# Side-chain swaps in a nanobody against an MmcQ-like protein

The starting design is a 120-residue nanobody (VHH) that meets its target, an MmcQ-like protein from Micrococcaceae, through all three CDR loops.

Target sequence: MILTAESLRAAALTLPGSYEDFPFGPETSVFKVKAPSGDGSNRIGKVFALGDLSRPTLSISLKCDPILAAQLRTANPGVIPGYHLNKQHWNTVDCALVEGGTVLDMLEDSYDLVVSGLPKKLQIALKWSADVDKD

Starting nanobody: DVQLVESGGGLVQPGGSLRLSCAASGDTIGILNTGWYRQAPGKQRELVATINAGGSTYYADSVKGRFTISRDNAKNTVYLQMNSLRPEDTAVYYCNALKLRDDGSIDSYWGQGTLVTVSS

Numbering is sequential along each chain and follows no antibody scheme. CDR3 lies against the target's Lys46–Val47 strand, where the binder's Asp103 forms a salt bridge and Gly104 a backbone hydrogen bond. CDR1 and CDR2 reach target loops around Phe24 and His84.

Every structure and binding effect described here is computed, not measured. Each design is built on and compared with the best so far, called the reference.

## Y58F

The binder's Tyr58, in CDR2, rests against target Pro26 and Glu27. Predicted binding is essentially unchanged by Y58F. Phenylalanine keeps both contacts, suggesting that the hydroxyl adds little.

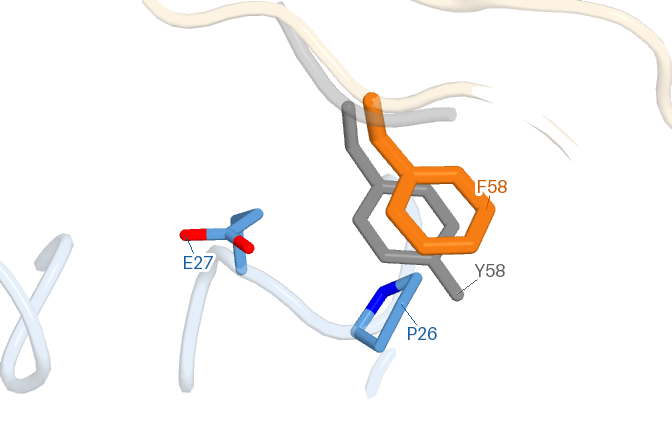
Y58F beside target Pro26 and Glu27, with the old side chain in gray, the new one in orange and target residues in blue. Here and below, any dashes link polar atoms that lie close in one sampled model; the text goes by what most predictions agree on, which may be fewer bonds.

## I31Y and Y58F

This design pairs Y58F with a swap at CDR1's Ile31, which only grazes target Tyr83 and His84. It is about as likely to bind as the reference, by the model. Tyr31 forms a backbone hydrogen bond with target His84, but the binder's Thr50 loses its bond to target Phe24, so gains and losses may cancel.

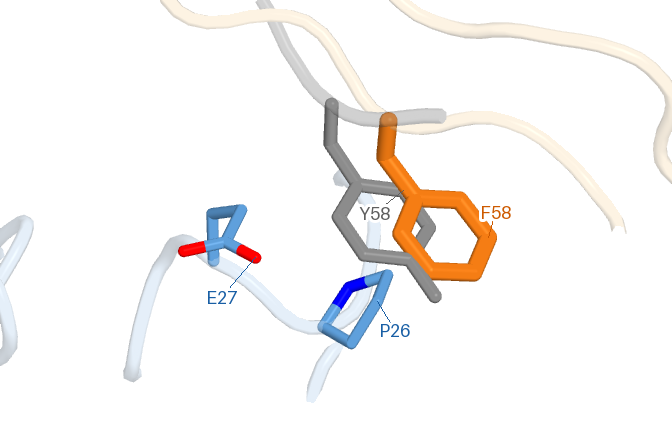
Y58F with target Pro26 and Glu27.

## N52E

Asn52 in CDR2 hydrogen-bonds to the target's Asp52. N52E makes no clear difference to predicted binding. Glutamate bonds to target Thr28 instead, though repulsion from the nearby aspartate may offset any benefit.

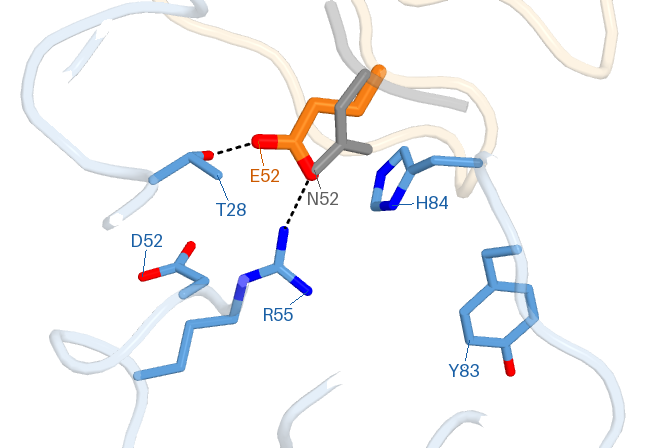
N52E among target Thr28, Asp52, Arg55, Tyr83 and His84.

## L98G

Leu98 in CDR3 lies against target Pro23 and Phe24. L98G is predicted to boost binding, and this design becomes the reference. Glycine hardly reaches Phe24, but the binder's Ile106 now touches that ring, while Thr50 loses its bond to the Phe24 backbone. These contacts do not clearly explain the gain.

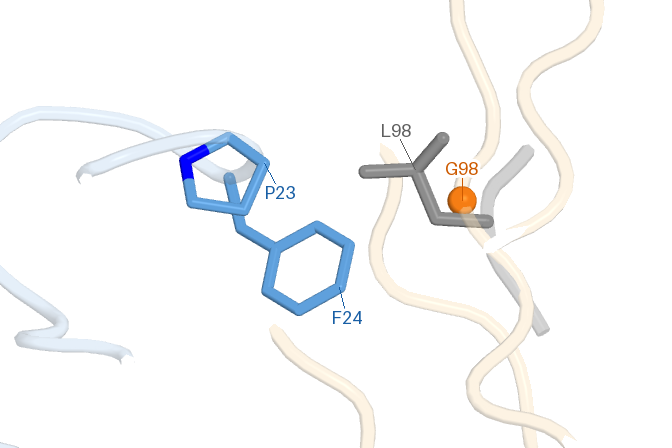
L98G with target Pro23 and Phe24.

## D102E

CDR3's Asp102 contacts target Asn86 and His89, hydrogen-bonds to the latter, and bonds through its backbone to target Lys63. The D102E design is a poorer predicted binder. Glutamate gives up the Lys63 and His89 contacts and hydrogen-bonds to Asn86. Its charge is the same, so the longer side chain probably fits less well.

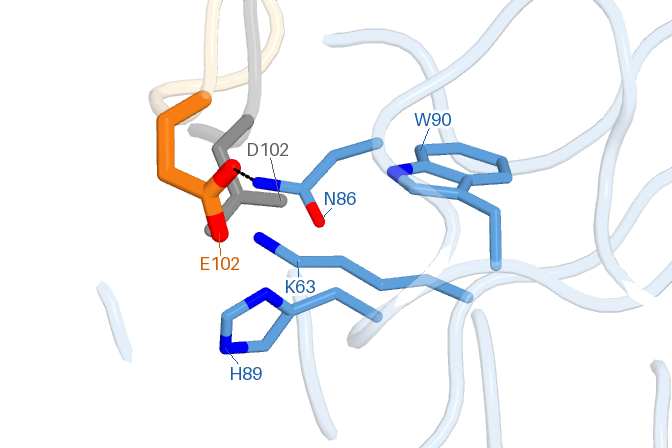
D102E among target Lys63, Asn86, His89 and Trp90.

## D102F

The same aspartate, set among target Lys63, Asn86 and His89, now becomes phenylalanine. Predicted binding stays about level. Phe102 keeps the Lys63 bond and His89 packing, which may matter more than charge. The pose also shifts, with CDR1 gaining contacts and the binder's Tyr58 losing its own, which complicates the comparison.

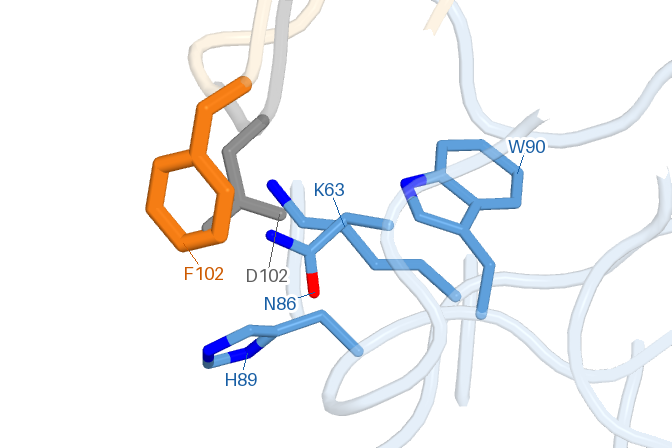
D102F among target Lys63, Asn86, His89 and Trp90.

## L32Q

Leu32 in CDR1 has no consistent contact with the target. With L32Q the nanobody is more likely to bind, by the model, and the swap is carried forward. Glutamine lies against target Phe24 and Leu50 and hydrogen-bonds to the backbone of target His84, as does the binder's Gly30. A slender side chain with a polar tip seems to anchor CDR1, outweighing contacts lost at the binder's Tyr58 and Asp102.

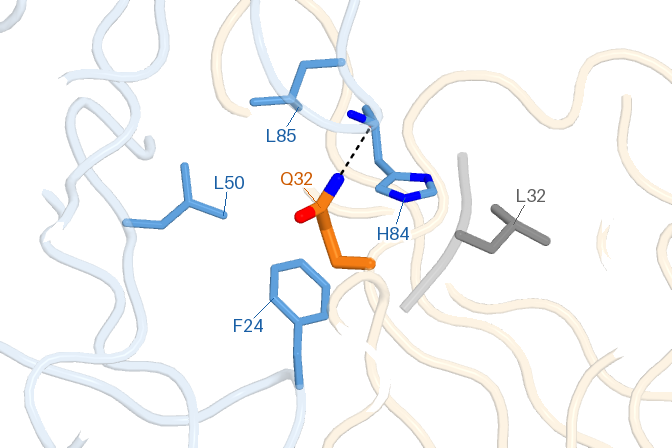
L32Q among target Phe24, Leu50, His84 and Leu85.

## S56Y

Ser56 in CDR2 only brushes the target's Glu27, Asp52 and Arg55. S56Y gives a better predicted binder, which becomes the reference. Tyrosine settles against Glu27 and Arg55, probably helping by reaching across a gap that serine leaves open.

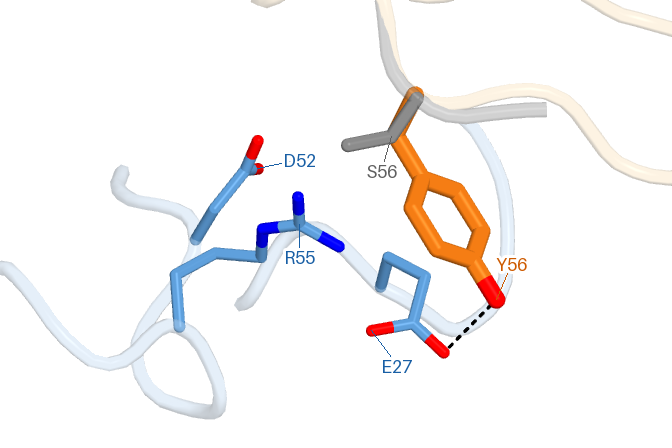
S56Y with target Glu27, Asp52 and Arg55.

## S105D

CDR3's Ser105 makes only slight contact with target Lys46 in the reference. S105D is predicted to leave binding much as it is. Aspartate forms a salt bridge with the lysine, perhaps adding little because the binder's Asp103 already pairs with it.

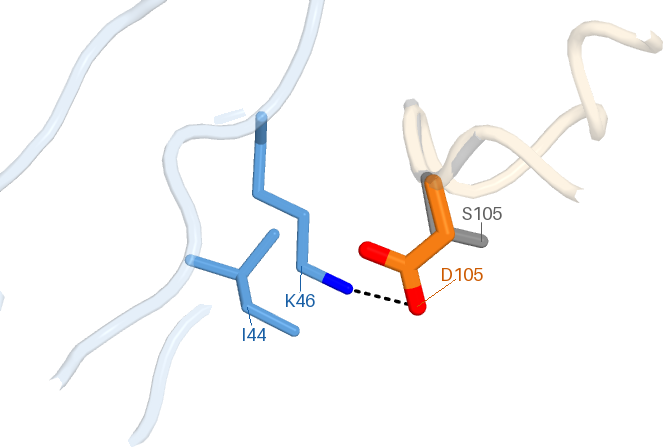
S105D near target Ile44 and Lys46.

## N33L and G98L

CDR1's Asn33 touches target Phe24 and hydrogen-bonds to its backbone, while CDR3's Gly98 scarcely reaches it. This design puts leucine at both positions, undoing L98G. The pair is predicted to boost binding, and both swaps enter the reference.

Both leucines press against Phe24, and nonpolar cover for that ring plausibly outweighs the lost hydrogen bond. Neither swap can be credited alone. The earlier result with glycine suggests that the preference at position 98 depends on the rest of the binder.

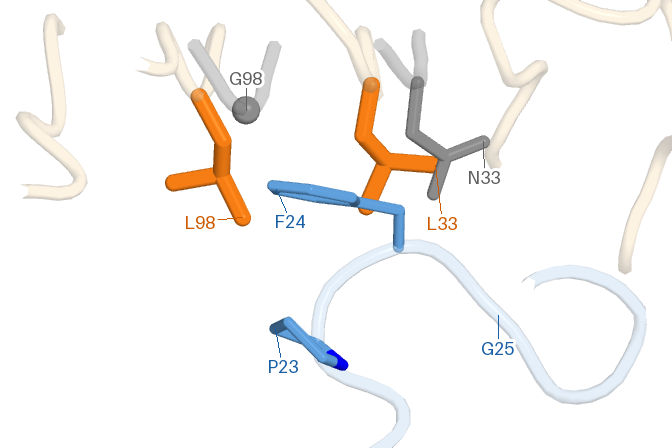
N33L and G98L around target Pro23, Phe24 and Gly25.

## Y56D

In the current reference, the binder's Tyr56 lies against target Glu27 and Arg55 and hydrogen-bonds to target Asp52 and Arg55. The Y56D design is a comparable predicted binder and is not kept. Aspartate still touches Glu27 and forms a salt bridge with Arg55, which may balance repulsion from the two acidic residues.

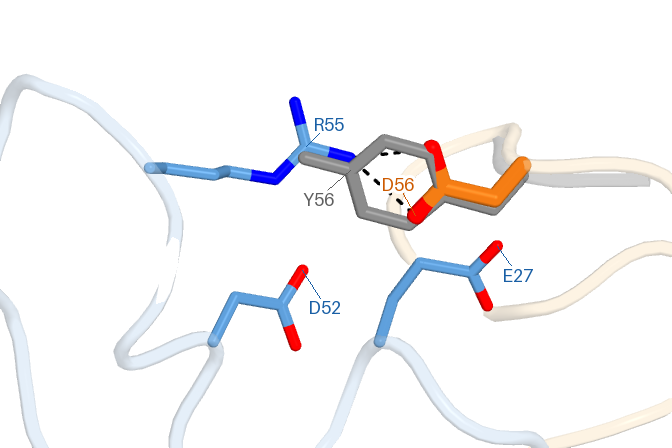
Y56D with target Glu27, Asp52 and Arg55.

## Q32Y

The binder's Gln32 touches target Phe24 and bonds to the backbone of target His84. After Q32Y, the nanobody is far less likely to bind, by the model. No reliable pose emerges, so new contacts cannot be assigned. The rigid ring may be too bulky for a position that accommodates leucine and glutamine.

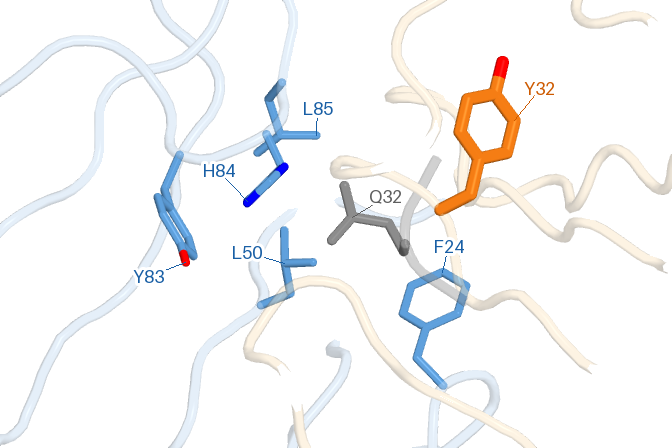
Q32Y, laid onto the reference pose, among target Phe24, Leu50, Tyr83, His84 and Leu85.

## G30L and Y56F

CDR1's Gly30 shares a backbone hydrogen bond with target His84, and CDR2's Tyr56 engages target Glu27, Asp52 and Arg55. Together, G30L and Y56F are predicted to diminish binding. Leu30 touches target Leu85 but loses the His84 bond, and Phe56 keeps its packing without the hydrogen bonds. The binder's Ile29 and Leu100 also lose contact with target Leu85 and Trp90, respectively. Either swap could be responsible.

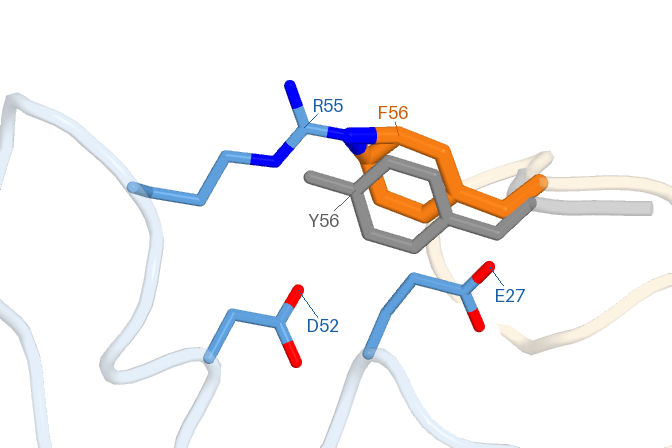
Y56F with target Glu27, Asp52 and Arg55.

## Y56N

Here asparagine replaces the binder's Tyr56, with its contacts to target Glu27, Asp52 and Arg55. The model finds the design about equally likely to bind, and tyrosine stays. Asn56 retains only the Glu27 contact. Tyrosine's hydrogen bonds therefore look dispensable, which tentatively points to G30L as the problem in the previous design.

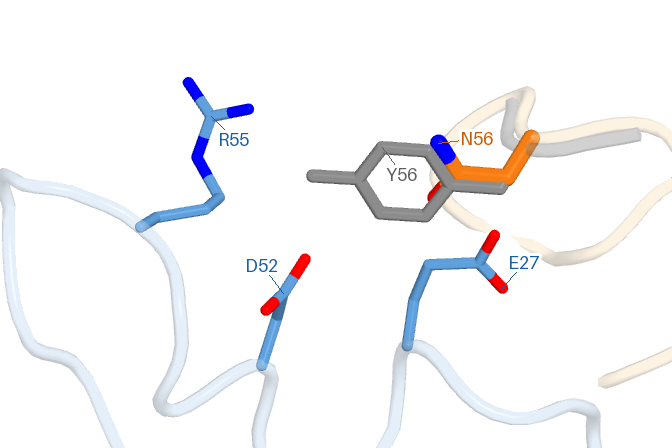
Y56N with target Glu27, Asp52 and Arg55.

## L100F

Leu100 in CDR3 sits in a hydrophobic patch formed by target Val47, Leu50, Leu85 and Trp90. L100F yields a much poorer predicted binder. Phenylalanine touches the same residues, while the binder's Ala53 and Asp102 lose hydrogen bonds to target His84 and Asn86, and Asp102 gains one to target His89. These changes hardly explain so large a drop, but the ring may fit the patch badly.

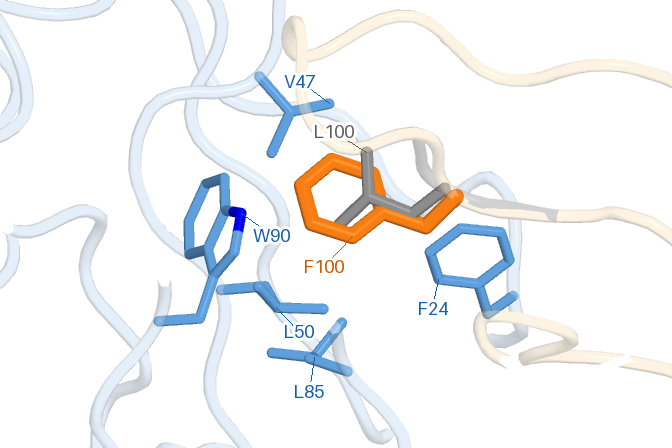
L100F among target Phe24, Val47, Leu50, Leu85 and Trp90.

## L33R

The binder's Leu33 rests on target Phe24. L33R neither boosts nor diminishes predicted binding appreciably. Arginine keeps that contact, probably through its aliphatic stem, and hydrogen-bonds to the backbone of target Pro23. Elsewhere, the binder's Asn52 gains a hydrogen bond and Ala53 loses one.

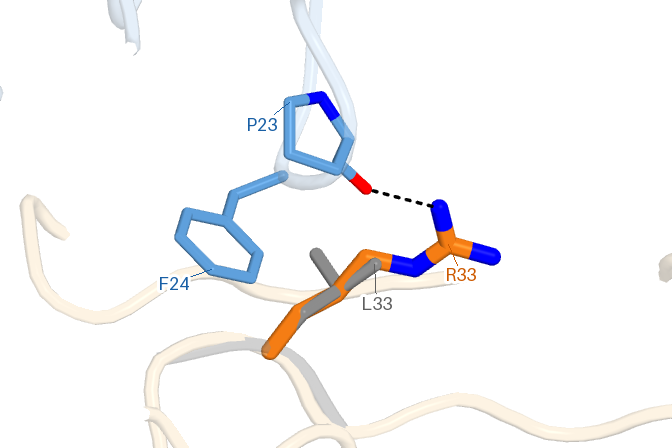
L33R with target Pro23 and Phe24.

## I29L

Ile29 in CDR1 touches target Leu85. With I29L, predicted binding is about the same, and the reference stands. Leucine spreads along the target loop from His84 to Lys87, but the binder's Ala53 loses its bond to His84 as Asn52 gains one to target Phe24. Broader contact here evidently brings no net gain.

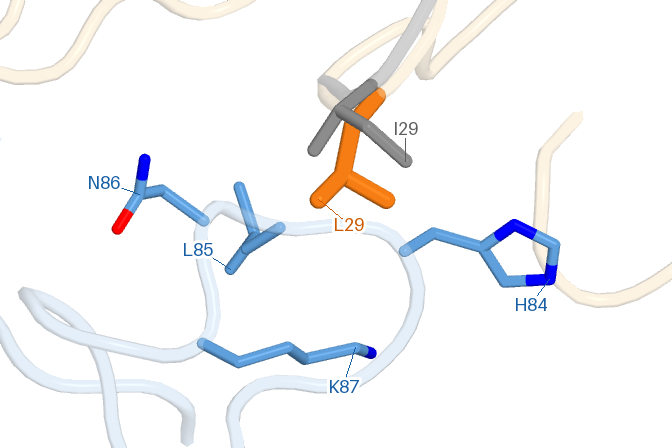
I29L along target His84, Leu85, Asn86 and Lys87.

## The resulting design

The best design carries L32Q, N33L and S56Y, with the original Leu98 restored. It is a far better predicted binder than the starting design, and its interface is modelled with confidence.

Final nanobody: DVQLVESGGGLVQPGGSLRLSCAASGDTIGIQLTGWYRQAPGKQRELVATINAGGYTYYADSVKGRFTISRDNAKNTVYLQMNSLRPEDTAVYYCNALKLRDDGSIDSYWGQGTLVTVSS

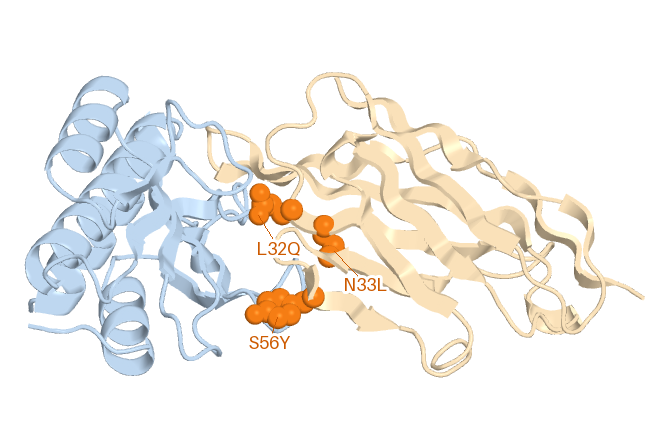
The final complex, with the target in pale blue, the binder in pale orange and side chains that differ from the start as orange spheres.

## What this target wants from a binder

The predictions favor a close aliphatic fit on the target's hydrophobic surface. The binder's Leu100 occupies the patch of target Val47, Leu50, Leu85 and Trp90, while its Leu33, Leu98 and Ile106 gather around target Phe24. Arginine also serves at position 33, and the preference at 98 appears to depend on context.

Polar anchors surround this core. The binder's Gln32, slender and able to hydrogen-bond, joins Gly30 and Ala53 in holding target His84. In CDR3, Asp102 meets target Lys63, Asn86, His89 and Trp90, Asp103 pairs with target Lys46, and Gly104 bonds to the backbone of target Val47. At binder position 56, the model favors a side chain that reaches target Glu27, with tyrosine, aspartate and asparagine performing similarly.

The predictions argue most strongly against tyrosine at binder position 32 and phenylalanine at 100, and also against glutamate at 102 and the pairing of G30L with Y56F. An added salt bridge at position 105 or wider packing at 29 brings no clear predicted benefit.